# Reshaping an antibody interface with a glutaredoxin family protein

The target was a glutaredoxin family protein from Actinomycetes. Its site combined exposed strand residues, neighbouring helices and a C-terminal tail, mixing aromatic and positively charged side chains.

Target sequence: MTTPRITLIGKPDCHLCDQARAVIERVCADTGESFTERNILEEPELLATYAEQIPVTLVDGKQHDYWRVDEQRLRKALARRGIFGKR

Starting antibody Fv: VH: QVQLQESGAGLVKPSETLSLTCGVAGGSISGSSWSWIRQPPGKGLEWIGEILHLGLWSYNPSLKSRVTISVDTSKSQFSLKLSSVTAADTAVYYCARSGPDIPPDAGFGYWGQGTLVTVSS VL: DIQMTQSPSILSASVGDRVTITCRASQSISFFLAWYQQKPGKAPTLVIYDASTLESGVPSRFSGTESGTEFTLTISSLQPDDFATYYCQQDWSSPLTFGQGTKLEIK

The two are predicted to dock like this:
Amino acid sequence: MTTPRITLIGKPDCHLCDQARAVIERVCADTGESFTERNILEEPELLATYAEQIPVTLVDGKQHDYWRVDEQRLRKALARRGIFGKR
Amino acid sequence: QVQLQESGAGLVKPSETLSLTCGVAGGSISGSSWSWIRQPPGKGLEWIGEILHLGLWSYNPSLKSRVTISVDTSKSQFSLKLSSVTAADTAVYYCARSGPDIPPDAGFGYWGQGTLVTVSS
Amino acid sequence: DIQMTQSPSILSASVGDRVTITCRASQSISFFLAWYQQKPGKAPTLVIYDASTLESGVPSRFSGTESGTEFTLTISSLQPDDFATYYCQQDWSSPLTFGQGTKLEIK
Repeated sequence: MTTPRITLIGKPDCHLCDQARAVIERVCADTGESFTERNILEEPELLATYAEQIPVTLVDGKQHDYWRVDEQRLRKALARRGIFGKR
Repeated sequence: QVQLQESGAGLVKPSETLSLTCGVAGGSISGSSWSWIRQPPGKGLEWIGEILHLGLWSYNPSLKSRVTISVDTSKSQFSLKLSSVTAADTAVYYCARSGPDIPPDAGFGYWGQGTLVTVSS
Repeated sequence: DIQMTQSPSILSASVGDRVTITCRASQSISFFLAWYQQKPGKAPTLVIYDASTLESGVPSRFSGTESGTEFTLTISSLQPDDFATYYCQQDWSSPLTFGQGTKLEIK
């Protein structure tokens, strides 16, 4: 089982989050990649960090976009490769 | 808006550890990606590494075994440690933030002023 | 590692000239290319990102184009403030790498 390369940070009942998810789902279906969602209402550190930016899209731990997701840029970001560690 | 300032010792002895701190003002440190980049006098730029979101990092393989980049969110600072230095590590060291404000991952939109670190006996 | 090769290394020009600086990537990097301007004793400043998008506050005389693995920075009418060293940088793959620089000097 591979770790999802995309993380969507958002909250329930968020119109922009729904729009971002739709783009991410489309790209994942086409590329075979997967994503995970994190809810700022369930995670205090995420709330403190991202409340003013949600929805936030991370690709391989790097902030790719916030509020909206550009499909072309997301597809290109997923073509990138890097070696990442965890602190 | 975002302002970065490097600090640390400007002279380091060979075989010791180079240590620098970047102070960050005007933005959340944990909400962005941060890099160290260096430039030997009169030469080009070399990316050292970056701290990413969710505790991830990426280091230049040419330096990886000697590099540690860390974040102190309570002080709004991130730091570089480069161990076992030689004269080849003499350079101006810059801290930088990824991206303009939008999109946040496109190049380096914010740079510190740079600090010269000389490795000499 | 992706090598970024700039040409020319030094470019002499006069105010008012149209100048072009070229950067070639050793493999495809899509549009993940940035251009920086650096003046002596100063940090680099972002000029162009995503190959062709001007950073906020950059004069419209600057432009970027891409064709395959070749990228160009063009200054349509050179001004005194534009004499500097220019670097390209790929943001496609770790490690992030810079071109060796092009020094644009007054003729």

All structures and binding effects described here were computed, and none was measured. Numbering runs sequentially along each chain, not by an antibody scheme. Each mutant was made from and compared with the current lead, initially the starting Fv.

## Mutant 1

Proline in place of heavy-chain Ser98 and leucine in place of heavy-chain Pro104 reduced predicted binding. In CDR-H3, Pro104 had lain along the target strand from Gln63 to Tyr66, while Ser98 grazed target Lys62. The mutant could not be placed reliably, perhaps because moving a rigid proline reshaped the loop.

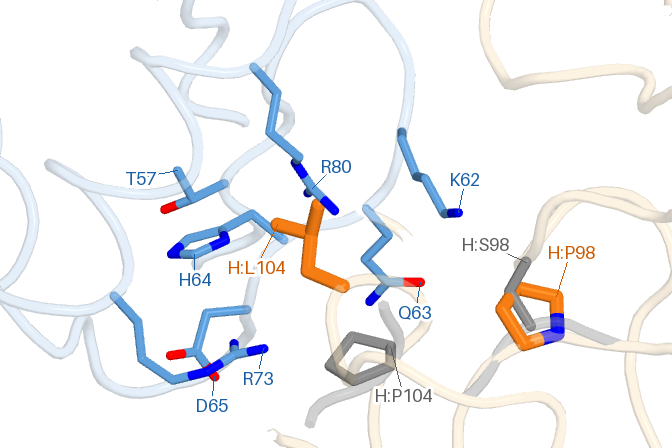
Heavy-chain Pro98 and Leu104 are overlaid on the earlier pose near target Lys62 to Asp65, with old side chains gray, new ones orange and target residues blue. Dashes in these pictures mark polar contacts in a single prediction; the discussion ignores those that don't recur across predictions.

## Mutant 2

Isoleucine in place of heavy-chain Asp101, with glycine in place of heavy-chain Asp105, was inferior by the score. Asp101's backbone had hydrogen-bonded to target Tyr66. Asp105 had hydrogen-bonded to target His64 and formed salt bridges with Arg73 and Arg80. No dependable complex emerged, plausibly because glycine left that basic patch without its partner.

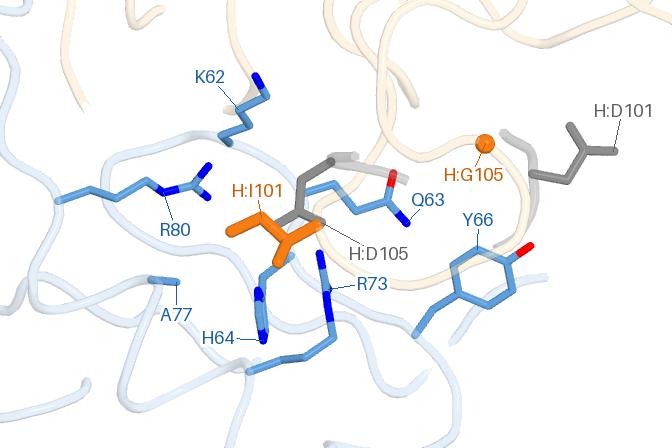
Heavy-chain Ile101 and Gly105 are overlaid on the earlier pose near target His64, Tyr66 and Arg73.

## Mutant 3

Serine in place of heavy-chain His53 and glutamate in place of light-chain Asp50 improved predicted binding. In CDR-H2, serine packed less extensively than histidine but kept the hydrogen bonds to target Tyr50 and Gly61, adding one to Gln63. In CDR-L2, the longer glutamate retained the salt bridge to target Arg73 and also packed against it. The heavy-chain Gly31 backbone gained hydrogen bonds to target Gln63 and Tyr66. Either substitution could have been responsible, and both were carried forward in the current lead.

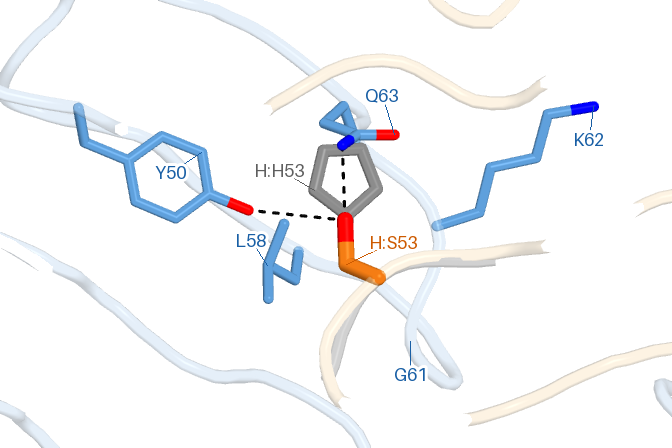
Serine in place of heavy-chain His53 is shown with target Tyr50, Gly61 and Gln63.

## Mutant 4

With glutamate in place of heavy-chain Gly55 and threonine in place of heavy-chain Trp57, predicted binding was greatly reduced. These CDR-H2 residues had made backbone hydrogen bonds with the target's tail, where tryptophan also covered Gly85 to Arg87. Losing glycine's flexibility or the broad ring may explain why the mutant's placement was uncertain.

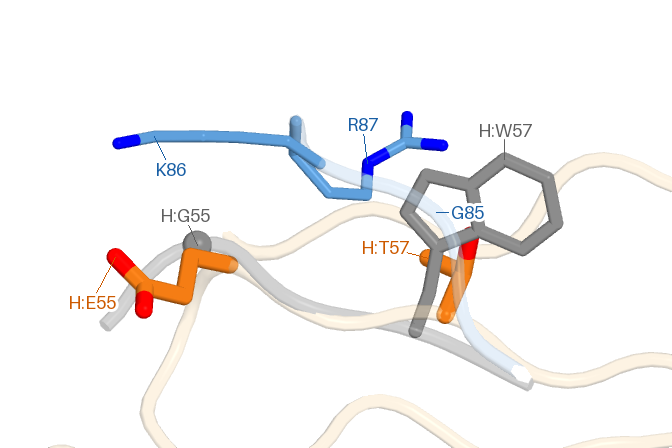
Heavy-chain Glu55 and Thr57 are overlaid on the earlier pose near target Gly85 to Arg87.

## Mutant 5

Histidine in place of heavy-chain Ser98, with tryptophan in place of light-chain Phe32, was inferior by the score. Histidine kept serine's hydrogen bond to target Lys62 and added packing. In CDR-L1, tryptophan preserved contact with target Lys76, Ala77 and Arg80 and bonded to the Lys76 backbone. However, heavy-chain hydrogen bonds to target Gln63 and Tyr66 were lost elsewhere, possibly outweighing these local gains.

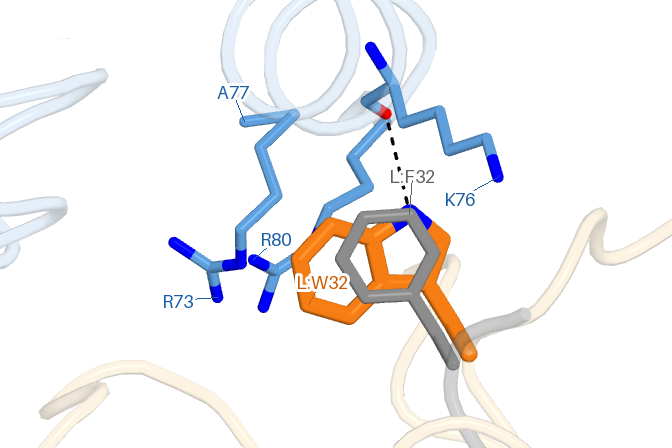
Tryptophan in place of light-chain Phe32 is shown with target Lys76, Ala77 and Arg80.

## Mutant 6

Leucine in place of heavy-chain Pro104 and glutamine in place of light-chain Phe32 sharply reduced predicted binding. Proline had fitted against the target strand and phenylalanine against the helix bearing Lys76. Removing both rings probably disturbed that packing, although no trustworthy arrangement was available to inspect.

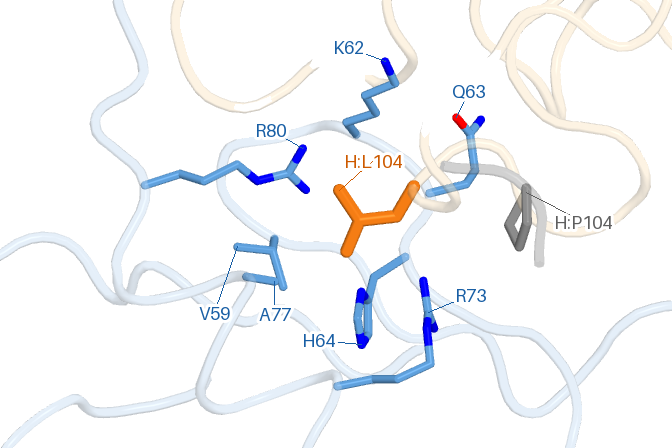
Heavy-chain Leu104 is overlaid on the earlier pose near target Gln63 and His64.

## Mutant 7

Tyrosine in place of heavy-chain Asp101, with asparagine in place of heavy-chain Asp105, was far inferior by the score. Asp101 had only brushed target Tyr66, whereas Asp105 engaged target His64 and Arg73. The new contacts were unresolved. Asparagine resembles aspartate without the charge, suggesting that the salt bridge mattered, though tyrosine's bulk could also have interfered.

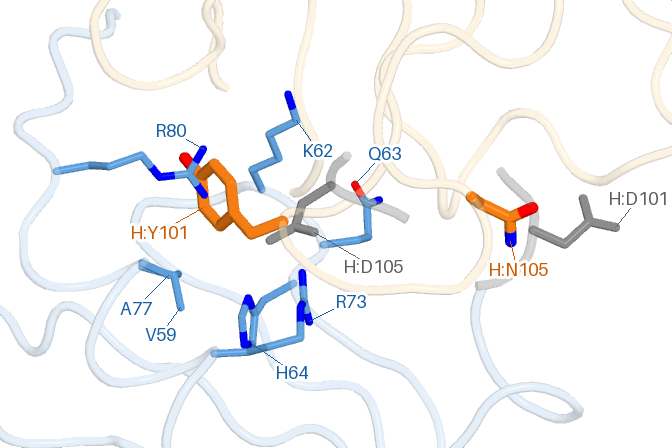
Heavy-chain Tyr101 and Asn105 are overlaid on the earlier pose near target His64 and Arg73.

## Mutant 8

Tyrosine in place of heavy-chain Trp57 and glutamine in place of heavy-chain Pro104 greatly reduced predicted binding. The original residues had rested on the target's tail and strand respectively, and the mutant had no clear binding mode. Tyrosine preserved aromatic character, but flexible, polar glutamine may have been a poor stand-in for proline.

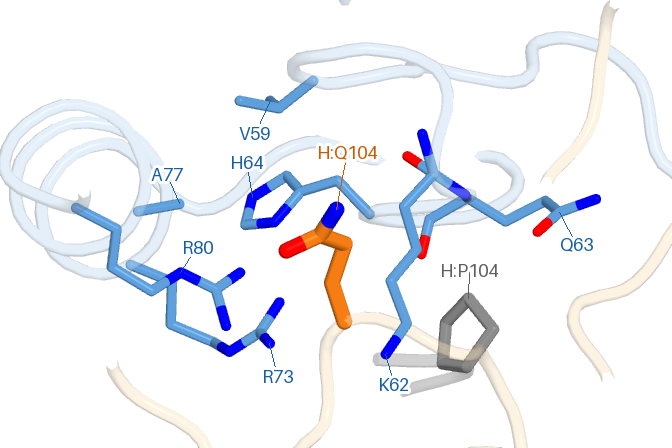
Heavy-chain Gln104 is overlaid on the earlier pose near target Gln63 and His64.

## Mutant 9

With tryptophan in place of heavy-chain Ser58 and aspartate in place of light-chain Phe32, the design was far inferior by the score. Serine had hydrogen-bonded to the target Ile83 backbone. The new geometry was uncertain, but tryptophan may have crowded the tail, while aspartate, despite its complementary charge, lacked phenylalanine's surface for packing against target Lys76 and Arg80.

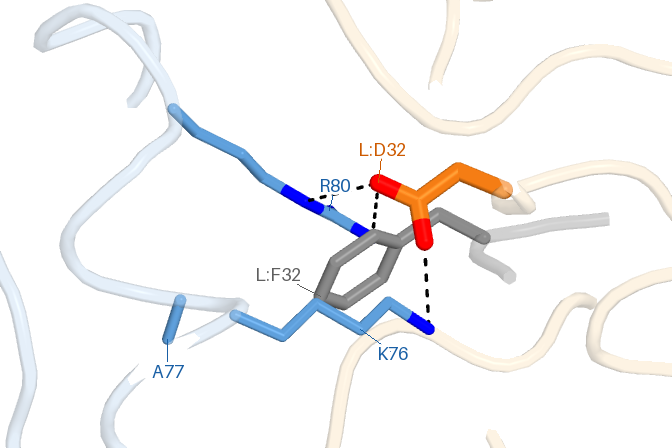
Aspartate in place of light-chain Phe32 is shown with target Lys76, Ala77 and Arg80.

## Mutant 10

Glutamate in place of heavy-chain Ser30 and glycine in place of light-chain Phe31 reduced predicted binding. In CDR-H1, glutamate touched target Thr49 as serine had. Glycine gave up phenylalanine's packing against target Arg73 and Lys76, a likely cost, and heavy-chain hydrogen bonds to target Gln63 and Tyr66 also disappeared.

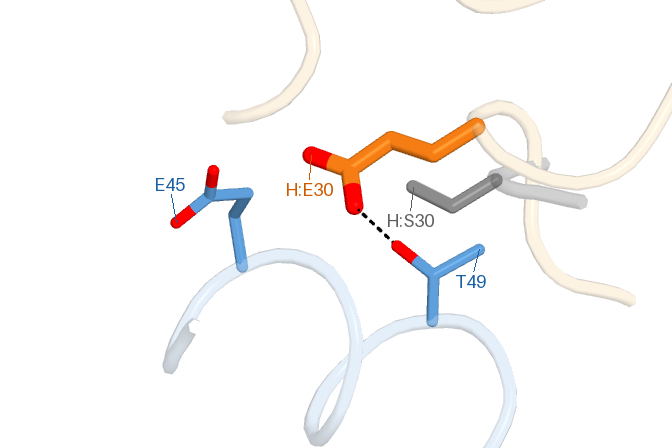
Glutamate in place of heavy-chain Ser30 is shown with target Glu45 and Thr49.

## Mutant 11

Leucine in place of heavy-chain Gly31, with serine in place of heavy-chain Leu56, was far inferior by the score. Leu31 reached target Tyr50 and Gln53 but lost glycine's backbone hydrogen bonds to Gln63 and Tyr66. Ser56 gave up packing against target Phe84 and merely skimmed Arg87. The new contacts apparently could not offset these losses.

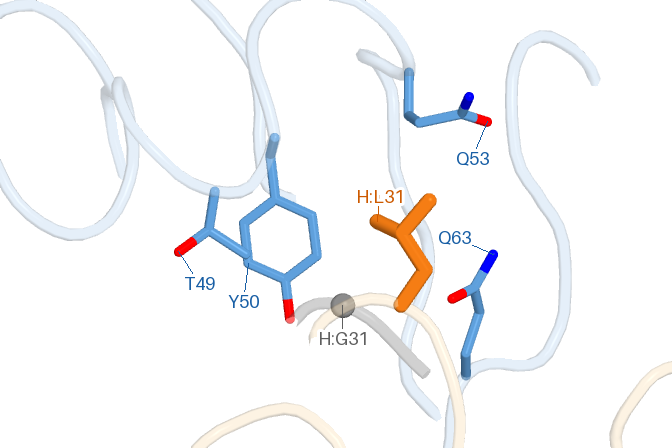
Leucine in place of heavy-chain Gly31 is shown with target Tyr50, Gln53 and Gln63.

## Mutant 12

Tryptophan in place of heavy-chain Gly55 and methionine in place of heavy-chain Pro104 strongly reduced predicted binding. Glycine had bonded to the target Arg87 backbone, and proline had lined the strand. No convincing complex was obtained, perhaps because both substitutions changed the backbone shapes their loops preferred.

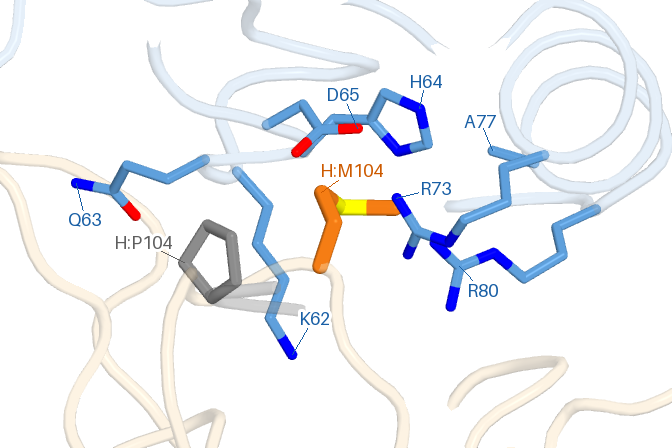
Heavy-chain Met104 is overlaid on the earlier pose near target Gln63, His64 and Asp65.

## Mutant 13

Threonine in place of heavy-chain Trp57, with aspartate in place of light-chain Glu50, was far inferior by the score. This removed the ring lying against the target's tail and shortened the acid paired with target Arg73. Either change might have contributed, and the antibody's position was left undetermined.

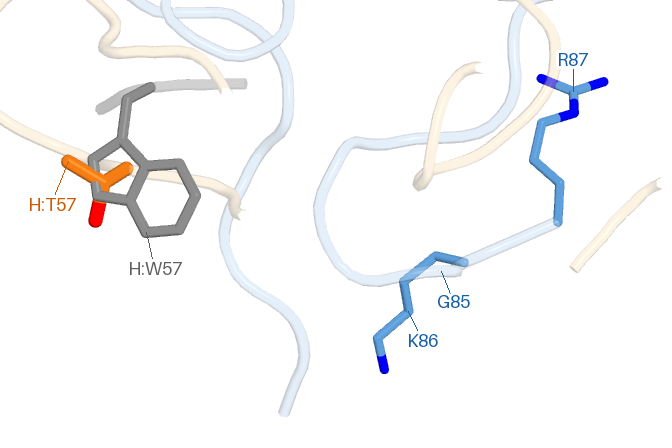
Threonine in place of heavy-chain Trp57 is shown with target Gly85 to Arg87.

## Mutant 14

With methionine in place of heavy-chain Ser33 and aspartate in place of light-chain Glu50, predicted binding was greatly reduced. Serine had touched target Lys62 and hydrogen-bonded to Gln63, a role poorly suited to a long, nonpolar side chain. The mutant lacked a reliable orientation, and the shorter acid facing target Arg73 may have shared the blame.

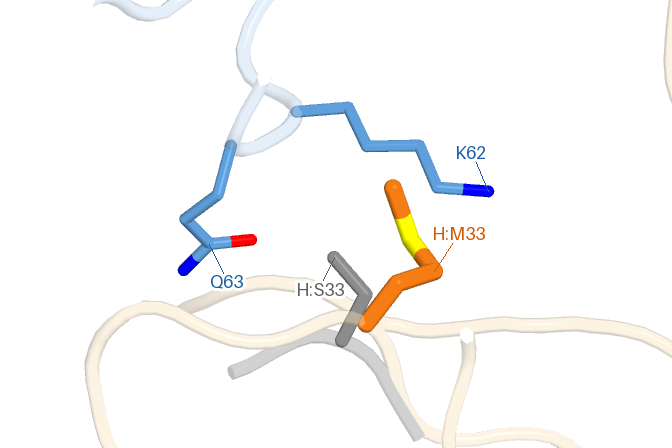
Heavy-chain Met33 is overlaid on the earlier pose near target Lys62 and Gln63.

## Mutant 15

Tyrosine in place of heavy-chain Leu56 and arginine in place of light-chain Phe31 reduced predicted binding. Tyrosine maintained contact with target Phe84. Arginine traded packing on the helix for a salt bridge with target Asp70, but sat near target Arg73, where repulsion was plausible. The antibody shifted, losing heavy-chain Ser30's packing and Gly31's backbone hydrogen bonds.

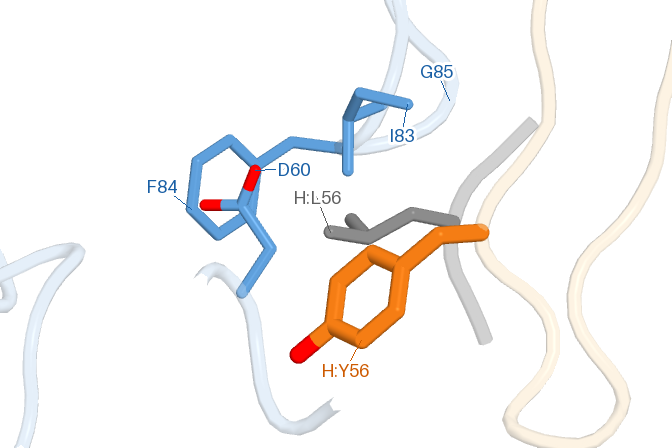
Tyrosine in place of heavy-chain Leu56 appears near target Ile83 and Phe84, with the old binder overlaid on the new pose.

## Mutant 16

Serine in place of heavy-chain Leu52, with alanine in place of heavy-chain Ser53, was far superior by the score. Position 52 switched from target Lys62 to Phe84. Alanine packed against target Tyr50, giving up serine's hydrogen bonds. Heavy-chain Leu54 moved from target Leu58 to Tyr50, heavy-chain Glu50 gained packing against target Phe84, and heavy-chain Gly31 exchanged its bond to target Gln63 for one to the Thr49 backbone. Smaller side chains may have let CDR-H2 settle more favorably, though neither substitution was tested alone. Both were kept.

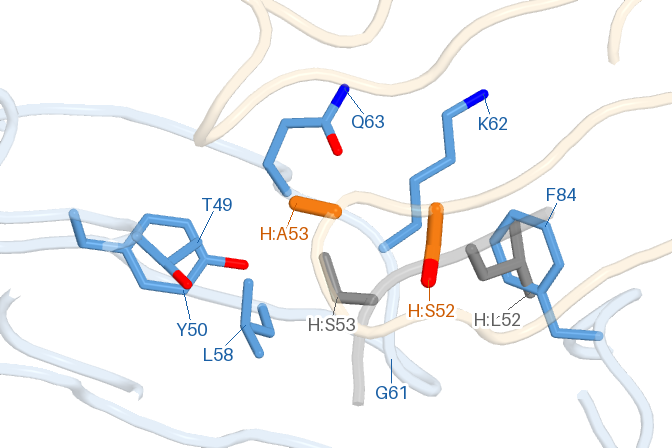
Heavy-chain Ser52 and Ala53, replacing leucine and serine, are shown with target Tyr50, Lys62 and Phe84.

## The resulting design

Mutant 16 was the best overall, with a confidently modelled interface and predicted binding much improved over the start. It carried heavy-chain Ser52 and Ala53 and light-chain Glu50.

Final Fv: VH: QVQLQESGAGLVKPSETLSLTCGVAGGSISGSSWSWIRQPPGKGLEWIGEISALGLWSYNPSLKSRVTISVDTSKSQFSLKLSSVTAADTAVYYCARSGPDIPPDAGFGYWGQGTLVTVSS VL: DIQMTQSPSILSASVGDRVTITCRASQSISFFLAWYQQKPGKAPTLVIYEASTLESGVPSRFSGTESGTEFTLTISSLQPDDFATYYCQQDWSSPLTFGQGTKLEIK

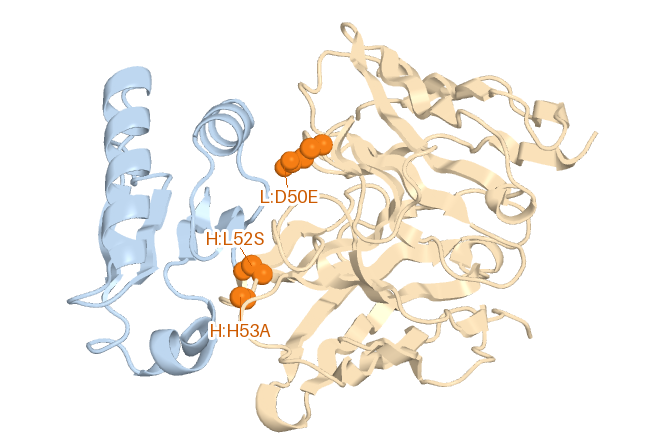
The final complex is shown with the target pale blue, the binder pale orange and side chains differing from the start as orange spheres.

## What this target wants

Because substitutions came in pairs, preferences at single positions remain inferences. The predictions favored heavy-chain Pro104 against the target's Gln63 to Tyr66 strand, with acids at heavy-chain 105 and light-chain 50 facing target Arg73. Heavy-chain Glu50 and light-chain Asp91, never varied, paired with target Lys62 and Arg80 respectively. The target's basic helix also suited aromatic packing by light-chain Phe31 and Phe32.

Small residues were favored at heavy-chain 31, 33, 52, 53 and 58, alongside heavy-chain Leu54 and Leu56 against target Tyr50 and Phe84. Mutants replacing heavy-chain Gly55 or Trp57 fared poorly, although neither residue held a steady contact in the final interface.

The predictions argued against replacing heavy-chain Pro104, neutralizing heavy-chain Asp105, changing either light-chain phenylalanine, adding bulk at the small positions or placing positive charge beside target Arg73.